# Substitutions in a nanobody against a DUF5675 protein

The target is a DUF5675 domain-containing protein from Desulfovibrionaceae.

Target sequence: MRKVELIRVESTDESTLGALLVDGKSICWTLEEPWRDNQQNISCIPVGRYPIKLEYSPSRRCELWTVKDVPGRSYVRIHKGNTVDDTEGCPITGTKPGYLEGKRAVLGSREAFKVFMDAMGGSSEGVIEISYSSAKKS

Starting nanobody, numbered sequentially rather than by an antibody scheme: QLQLVESGGGLVQAGGSLRLSCTASGSVDRAGWFRQGPGKEREFVASIALFTNRTYYVDSVKGRFTISRDNAKNTLYLQMNSLKSEDTAVYYCAARPPEDYDYYRHWGKGTRVTVSS

Here is the predicted structure of the unmutated complex.
């Protein structure tokens, strides 16, 4: 059973940047939608501790780690992407933060996703803890 | 491999207009225009996210340039109005195929735009 931590370190009205750890080791960066009241497809999910499972995604045609038991949400999966235009409320992975076309981004998403999937190898179940690195004002 | 072919560059008077075209040989999910002026690094000009139709512009071209897409022709456009001498550059089309998150590995050869005073 893997222990995943997603620690949000930069939150704006356009995006949410985080750090992703697996079993206490820093793995990559993440980008999420900003907080928009947990609305499906346009918001990041609430802080908390959730089951995470490796499941087949028909739309992506591959196995993805899926965050379970999120109130009012389904199909929250960790996958590849660079900007919030590449996600519908899911965390996307990158080797470093940056900017693309004036927007906050994560770069090297393919490479980061491979590192994450390798770190999660040998299990199909885990727990993800999502938190802010400091108290969020709002 | 995805091929991108630009056209529409040329010589134009300051204050004039020009429309650049970029035709793609396959599917894209994000595309844009970049430019490289004399003695400068390549800079972002405009882009469009094709799933959302959201457009993005560098501040120096806002209100003057418009990016658009003709899905039937698989063609990206950059309408450039109120051209200034500082818009003189080689303009490059760039695009991302679906699921290819090695952002902008696919580039056209460029088309030259010269704005005379």

All structures and binding effects described here come from computation, not from measurement.

Candidate 1. A49G removes a methyl group at the start of the binder's CDR2. The starting design, which serves as the reference, has no reliable placement on the target, so Ala49 has no contacts to report. The candidate performs about level with the reference in silico and is set aside. Its placement is also uncertain, leaving no structural explanation.

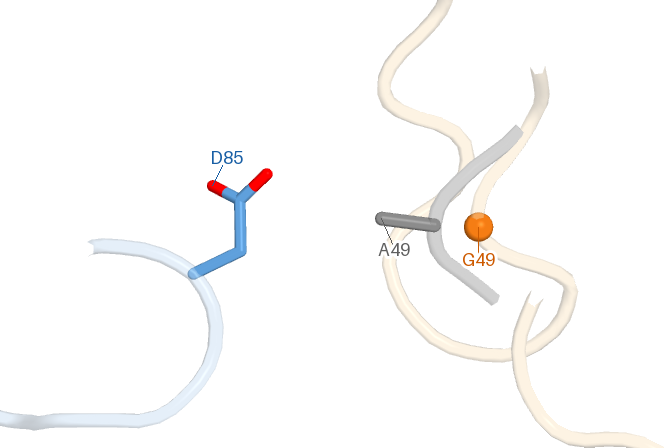
A49G is shown near target Asp85, with the old side chain in gray, the new one in orange and the target in blue. Each close-up shows one of several predicted models, with close polar atoms joined by dashes; a bond that most other predictions lack is treated as absent in the text.

Candidate 2. R30N/Y56D removes a positive charge from CDR1 and replaces an aromatic ring at the end of CDR2 with an acid. Neither old residue has a known partner in the reference. The pair underperforms in silico and is dropped. The complex is still poorly defined, so contacts cannot say which substitution is responsible.

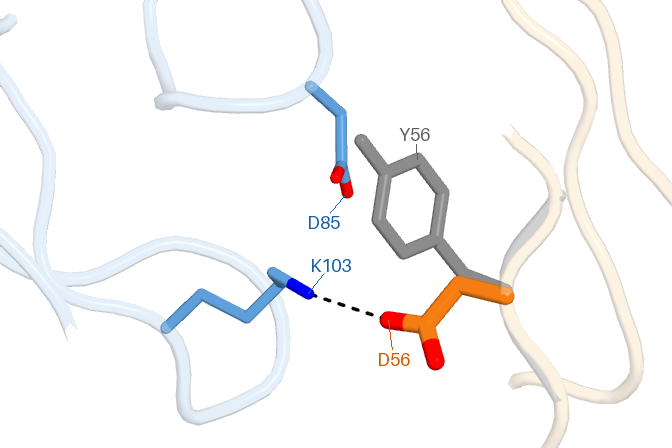
Y56D appears with target Asp85 and Lys103, with the old binder laid onto the new pose.

Candidate 3. R30A/D102N neutralizes a charge in CDR1 and another in CDR3, again at positions whose contacts are unknown. This candidate underperforms the reference in silico. It does not settle into a dependable orientation either, and the starting design stays.

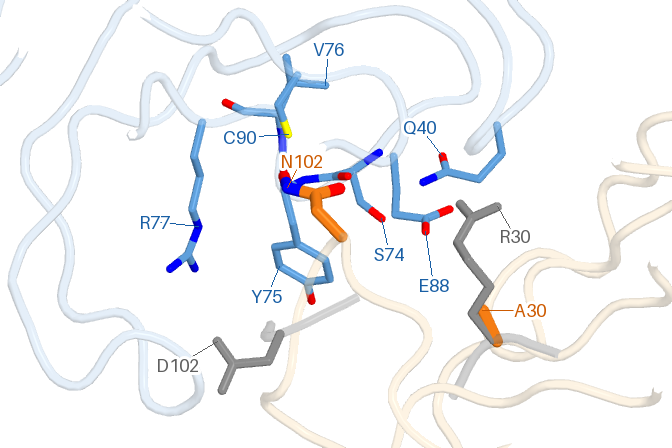
R30A/D102N is drawn with target residues including Gln40, Tyr75, Arg77 and Glu88, with the old binder superimposed on the new pose.

Candidate 4. F51R/Y103T replaces aromatic residues in CDR2 and CDR3, neither with an assignable contact. In silico it outperforms the reference by a wide margin, and both substitutions are carried forward. The binder now has a well-defined position, in which Arg51 lies against target Glu88, forms a salt bridge with it, and hydrogen-bonds to the backbone of target Asp85 and Thr87. Binder Thr103 makes no lasting contact. A positive hydrogen-bond donor plausibly suits this acidic loop better than phenylalanine does, although this comparison cannot separate the two substitutions.

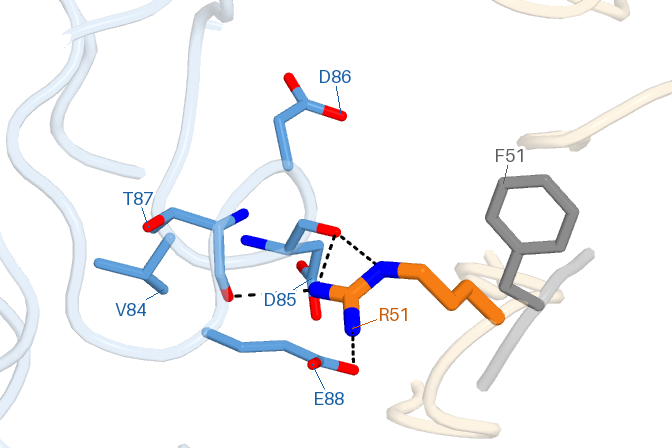
F51R is shown beside the target loop from Val84 to Glu88.

Candidate 5. S47D/Y101R changes a framework residue just before CDR2 and a residue in CDR3. Binder Ser47 hydrogen-bonds to target Glu101, while binder Tyr101 rests against target Lys80, Gly81, Asn82 and Asp86. The candidate underperforms severely in silico and is discarded. Its orientation can no longer be predicted reliably. The aspartate may repel target Glu101, the arginine may fit poorly where the ring lay beside target Lys80, or both.

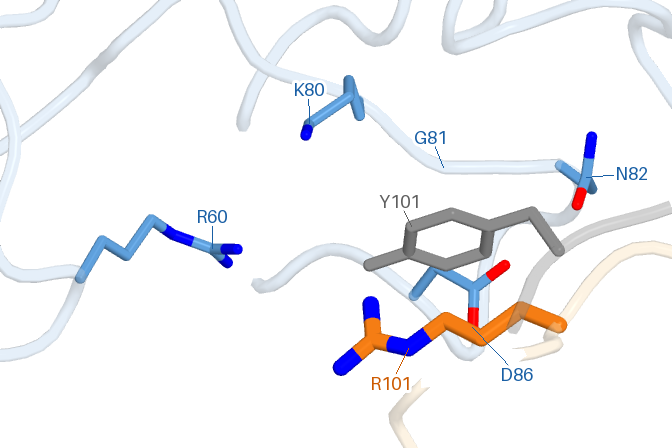
Y101R appears with target Arg60, Lys80, Gly81, Asn82 and Asp86.

Candidate 6. R30N/Y104N puts asparagine into both CDR1 and CDR3. Binder Arg30 forms salt bridges with target Asp85 and Glu101 and a hydrogen bond with target Thr83, while binder Tyr104 leans on that same glutamate and hydrogen-bonds to it. The result underperforms in silico, so the reference holds. Asn30 hydrogen-bonds to target Asp86, Asn104 has no stable partner, and binder Phe44 and Ser47 lose touch with target Glu101. A looser grip on this glutamate may explain the decline, even though binder Arg105 moves against it.

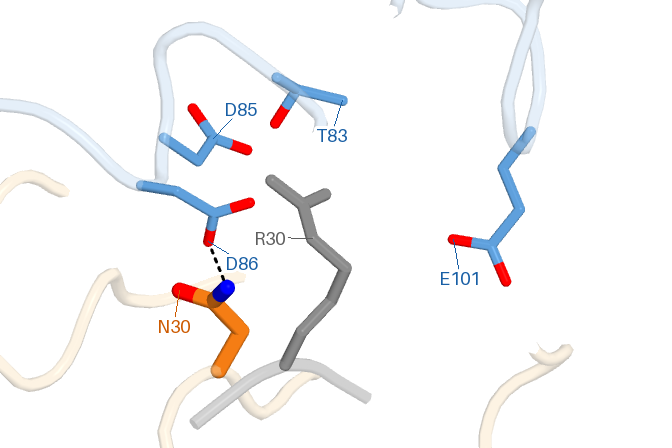
R30N is drawn with target Thr83, Asp85, Asp86 and Glu101.

Candidate 7. S47A/T52Q alters two small hydroxyl-bearing residues of the binder: Ser47 hydrogen-bonds to target Glu101, and Thr52, in CDR2, to target Asp85. Together the substitutions underperform in silico, and neither is kept. Ala47 only grazes target Glu101, while Gln52 lies against target Asp85 and bonds to its backbone. Binder Arg51 loses its hydrogen bonds to the target backbone and its packing against target Glu88. The cost could come from that shift or from the missing serine hydroxyl.

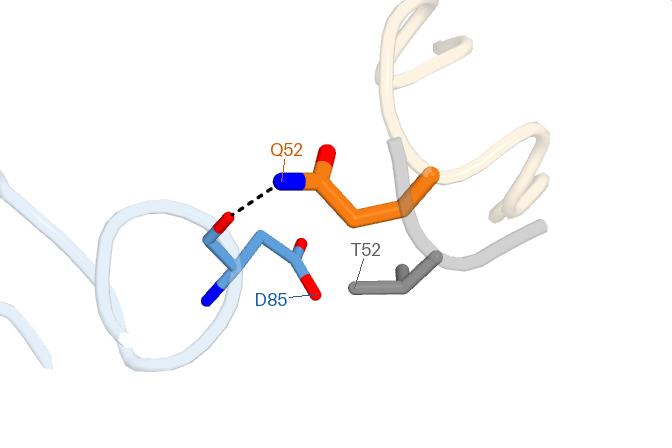
T52Q is shown next to target Asp85.

Candidate 8. A49S/D102T adds a hydroxyl in CDR2 and removes a carboxylate from CDR3. Binder Ala49 sits against target Asp85. Binder Asp102 hydrogen-bonds to target Asn82 through both backbone and side chain, and also to the backbone of target Gly108. This pair underperforms heavily in silico and is rejected. No trustworthy arrangement of the complex remains. A branched threonine probably cannot reproduce the aspartate's hydrogen bonds, though the serine may contribute too.

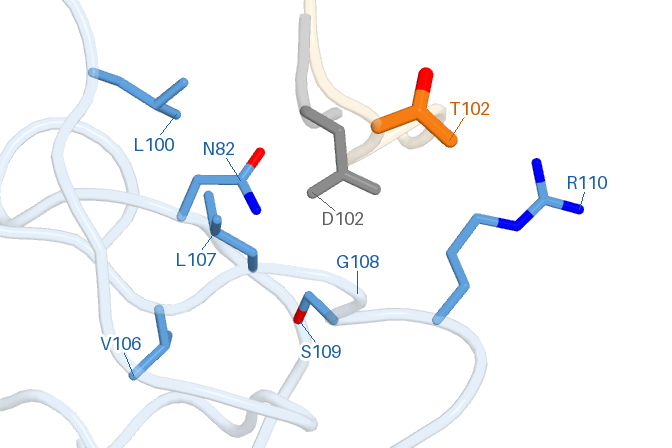
D102T appears with target Asn82, Leu100 and the stretch from Val106 to Arg110.

Candidate 9. T52K places a long, positive side chain in CDR2, where the threonine hydrogen-bonds to target Asp85. It outperforms in silico and becomes the reference. Lys52 forms a salt bridge with target Glu33, hydrogen-bonds to the backbone of target Val84 and Thr87, and runs along target Asp85. Binder Arg51 gives up the same contacts as in candidate 7 and comes near the like-charged target Arg60. Lysine's reach and charge appear to more than repay those losses, and here the gain belongs to a single substitution.

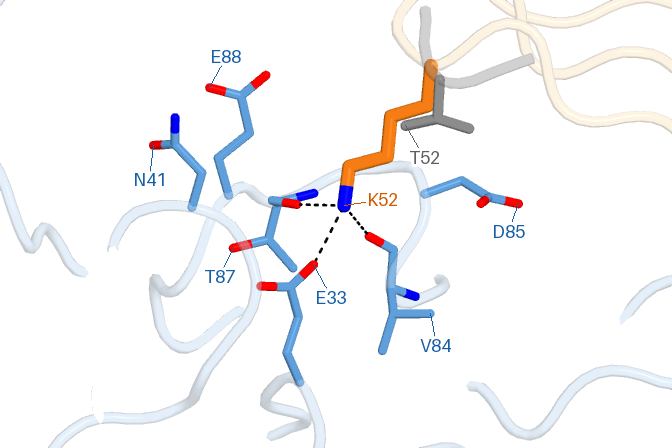
T52K is drawn with target Glu33, Asn41, Val84, Asp85, Thr87 and Glu88.

Candidate 10. K52R/E99G exchanges the lysine that pairs with target Glu33 for arginine and removes a CDR3 glutamate that pairs with target Arg60. The in silico result is essentially unchanged, and the reference stays. Arg52 keeps the salt bridge, bonds to the backbone of target Asn41 and Thr87, and contacts target Asp85 and Glu88. Gly99 makes a backbone hydrogen bond to target Arg110, which loses its salt bridge with binder Asp100. Either long, basic residue seems to serve at position 52, unless opposing effects cancel.

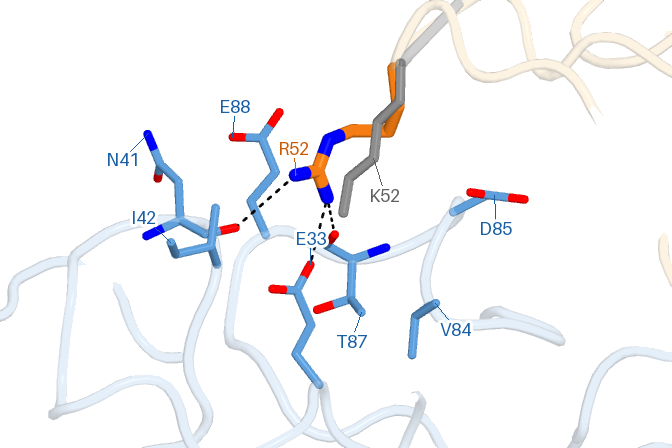
K52R is shown among target residues including Glu33, Asn41, Asp85, Thr87 and Glu88.

Candidate 11. S47Y/Y101T adds a ring in the framework and takes one from CDR3. The serine hydrogen-bonds to target Glu101, and the tyrosine covers target Lys80, Gly81 and Asp86. In silico, the candidate underperforms by a large margin and is dropped. As in candidate 5, the binder's placement becomes uncertain. Losing the ring of binder Tyr101 is a plausible shared cause, but both candidates also change position 47, where tyrosine may be too bulky.

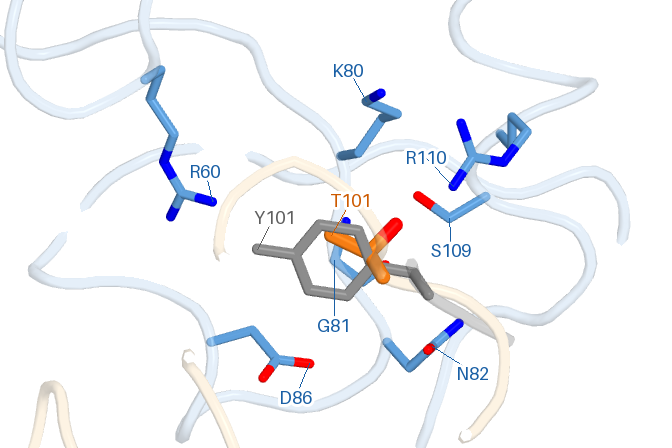
Y101T appears with target residues including Lys80, Gly81, Asn82 and Asp86.

Candidate 12. R96T shortens a residue at the base of CDR3 that forms a salt bridge with target Asp86 and a hydrogen bond with target Asn82. The substitution underperforms sharply in silico, so the arginine stays. Thr96 makes no persistent contact, and binder Arg30 leaves target Asp85 and Glu101 to pair with Asp86. The position apparently needs length and positive charge to engage this acidic surface.

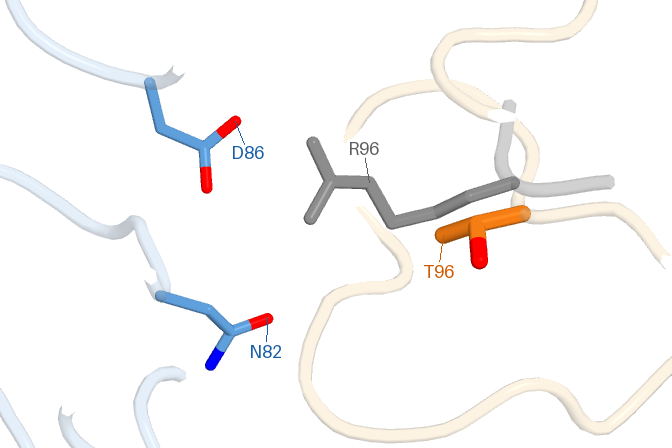
R96T is drawn with target Asn82 and Asp86.

Candidate 13. V28F/E99G enlarges a CDR1 residue that has no regular target partner and again removes the glutamate paired with target Arg60. The candidate roughly matches the reference in silico and is not adopted. Phe28 finds no partner either, Gly99 only brushes target Arg110, and binder Arg96 loses its hydrogen bond to target Asn82. Taken with candidate 10, this suggests that the side chain of binder Glu99 adds little.

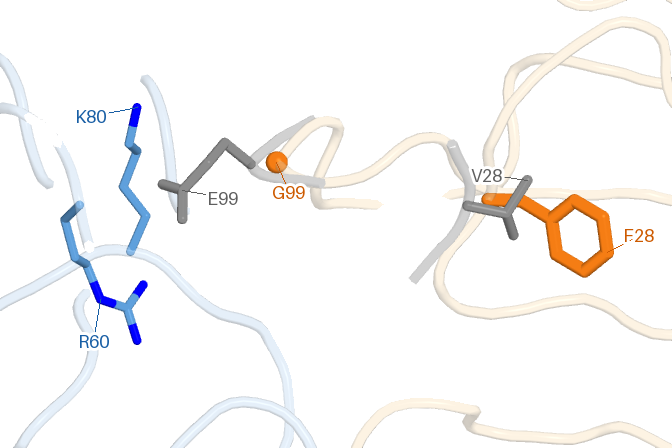
V28F/E99G is shown with target Arg60 and Lys80.

Candidate 14. S47T/D100S changes the framework serine that bonds to target Glu101 and the CDR3 aspartate that pairs with target Arg110. Performance in silico is about even, leaving the reference in place. Thr47 rests against target Glu101, which loses its hydrogen bond from binder Tyr104, and Ser100 scarcely reaches target Arg110. The lost salt bridge seems dispensable, perhaps because water satisfies those charges nearly as well.

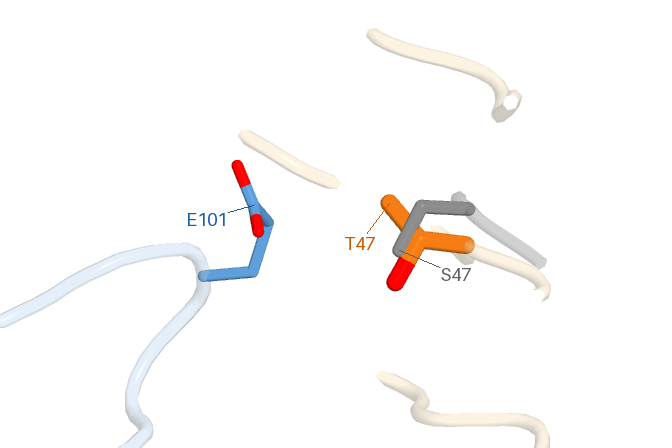
S47T appears beside target Glu101.

Candidate 15. R30E/T103Y reverses a charge in CDR1 and restores the starting tyrosine in CDR3. Binder Arg30 forms salt bridges with target Asp85 and Glu101, whereas binder Thr103 has no consistent contact. The pair outperforms the reference in silico, and both substitutions are kept. Glu30 pairs with target Lys103 despite lying near the like-charged target Asp86 and Glu101, and binder Tyr103 settles against target Leu100. Binder Phe34 gains contact with target Glu101, while binder Ser47 and Tyr56 lose hydrogen bonds to target Glu101 and Lys103, respectively. The new salt bridge, the hydrophobic contact or both may account for the gain.

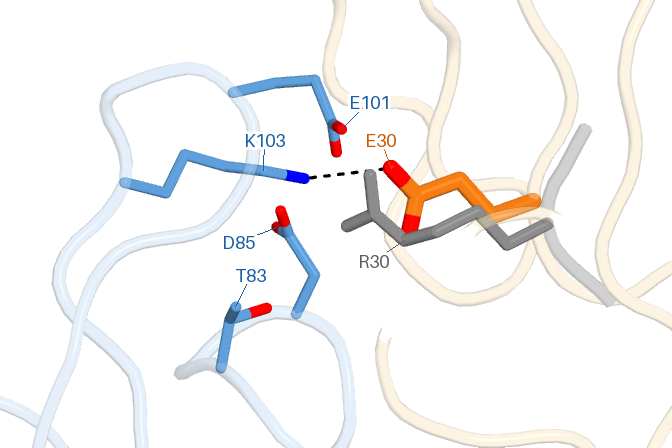
R30E is drawn with target Thr83, Asp85, Glu101 and Lys103.

Candidate 15 is the best design overall. It differs from the start by R30E/F51R/T52K, far outperforms it in silico and has a confidently predicted interface.

Final sequence: QLQLVESGGGLVQAGGSLRLSCTASGSVDEAGWFRQGPGKEREFVASIALRKNRTYYVDSVKGRFTISRDNAKNTLYLQMNSLKSEDTAVYYCAARPPEDYDYYRHWGKGTRVTVSS

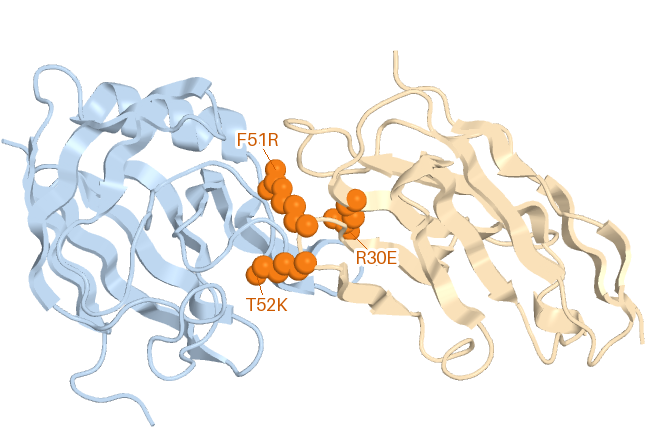
The whole final complex is shown with the target in pale blue, the binder in pale orange and the side chains that differ from the start as orange spheres.

The predictions favor a binder that meets this target's acidic loops with long, positive side chains. The clearest cases, each tested alone, are Lys52, which reaches target Glu33 and nearby backbone, and Arg96, which pairs with target Asp86 or, in the final model, Glu101. Arginine appears acceptable at position 52. It also looks useful at 51, although it arrives with a second substitution and its early contacts do not last. Positive charge is not favored everywhere, since the best design carries Glu30 opposite target Lys103.

Around these charges, the models favor keeping aromatic packing: binder Tyr101 against target Lys80 to Asn82, binder Tyr103 against target Leu100, and binder Phe34, Phe44 and Tyr104 around target Glu101. They also favor binder Asp102, with its hydrogen bonds to target Asn82 and Gly108. These preferences rest on paired substitutions or contacts alone. Binder positions 28, 99 and 100 appear more tolerant, and position 47 accepts threonine. The changes to avoid are shortening Arg96 and, with less certainty about individual blame, replacing Tyr101, Asp102 or Tyr104, or putting an acidic or bulky residue at position 47.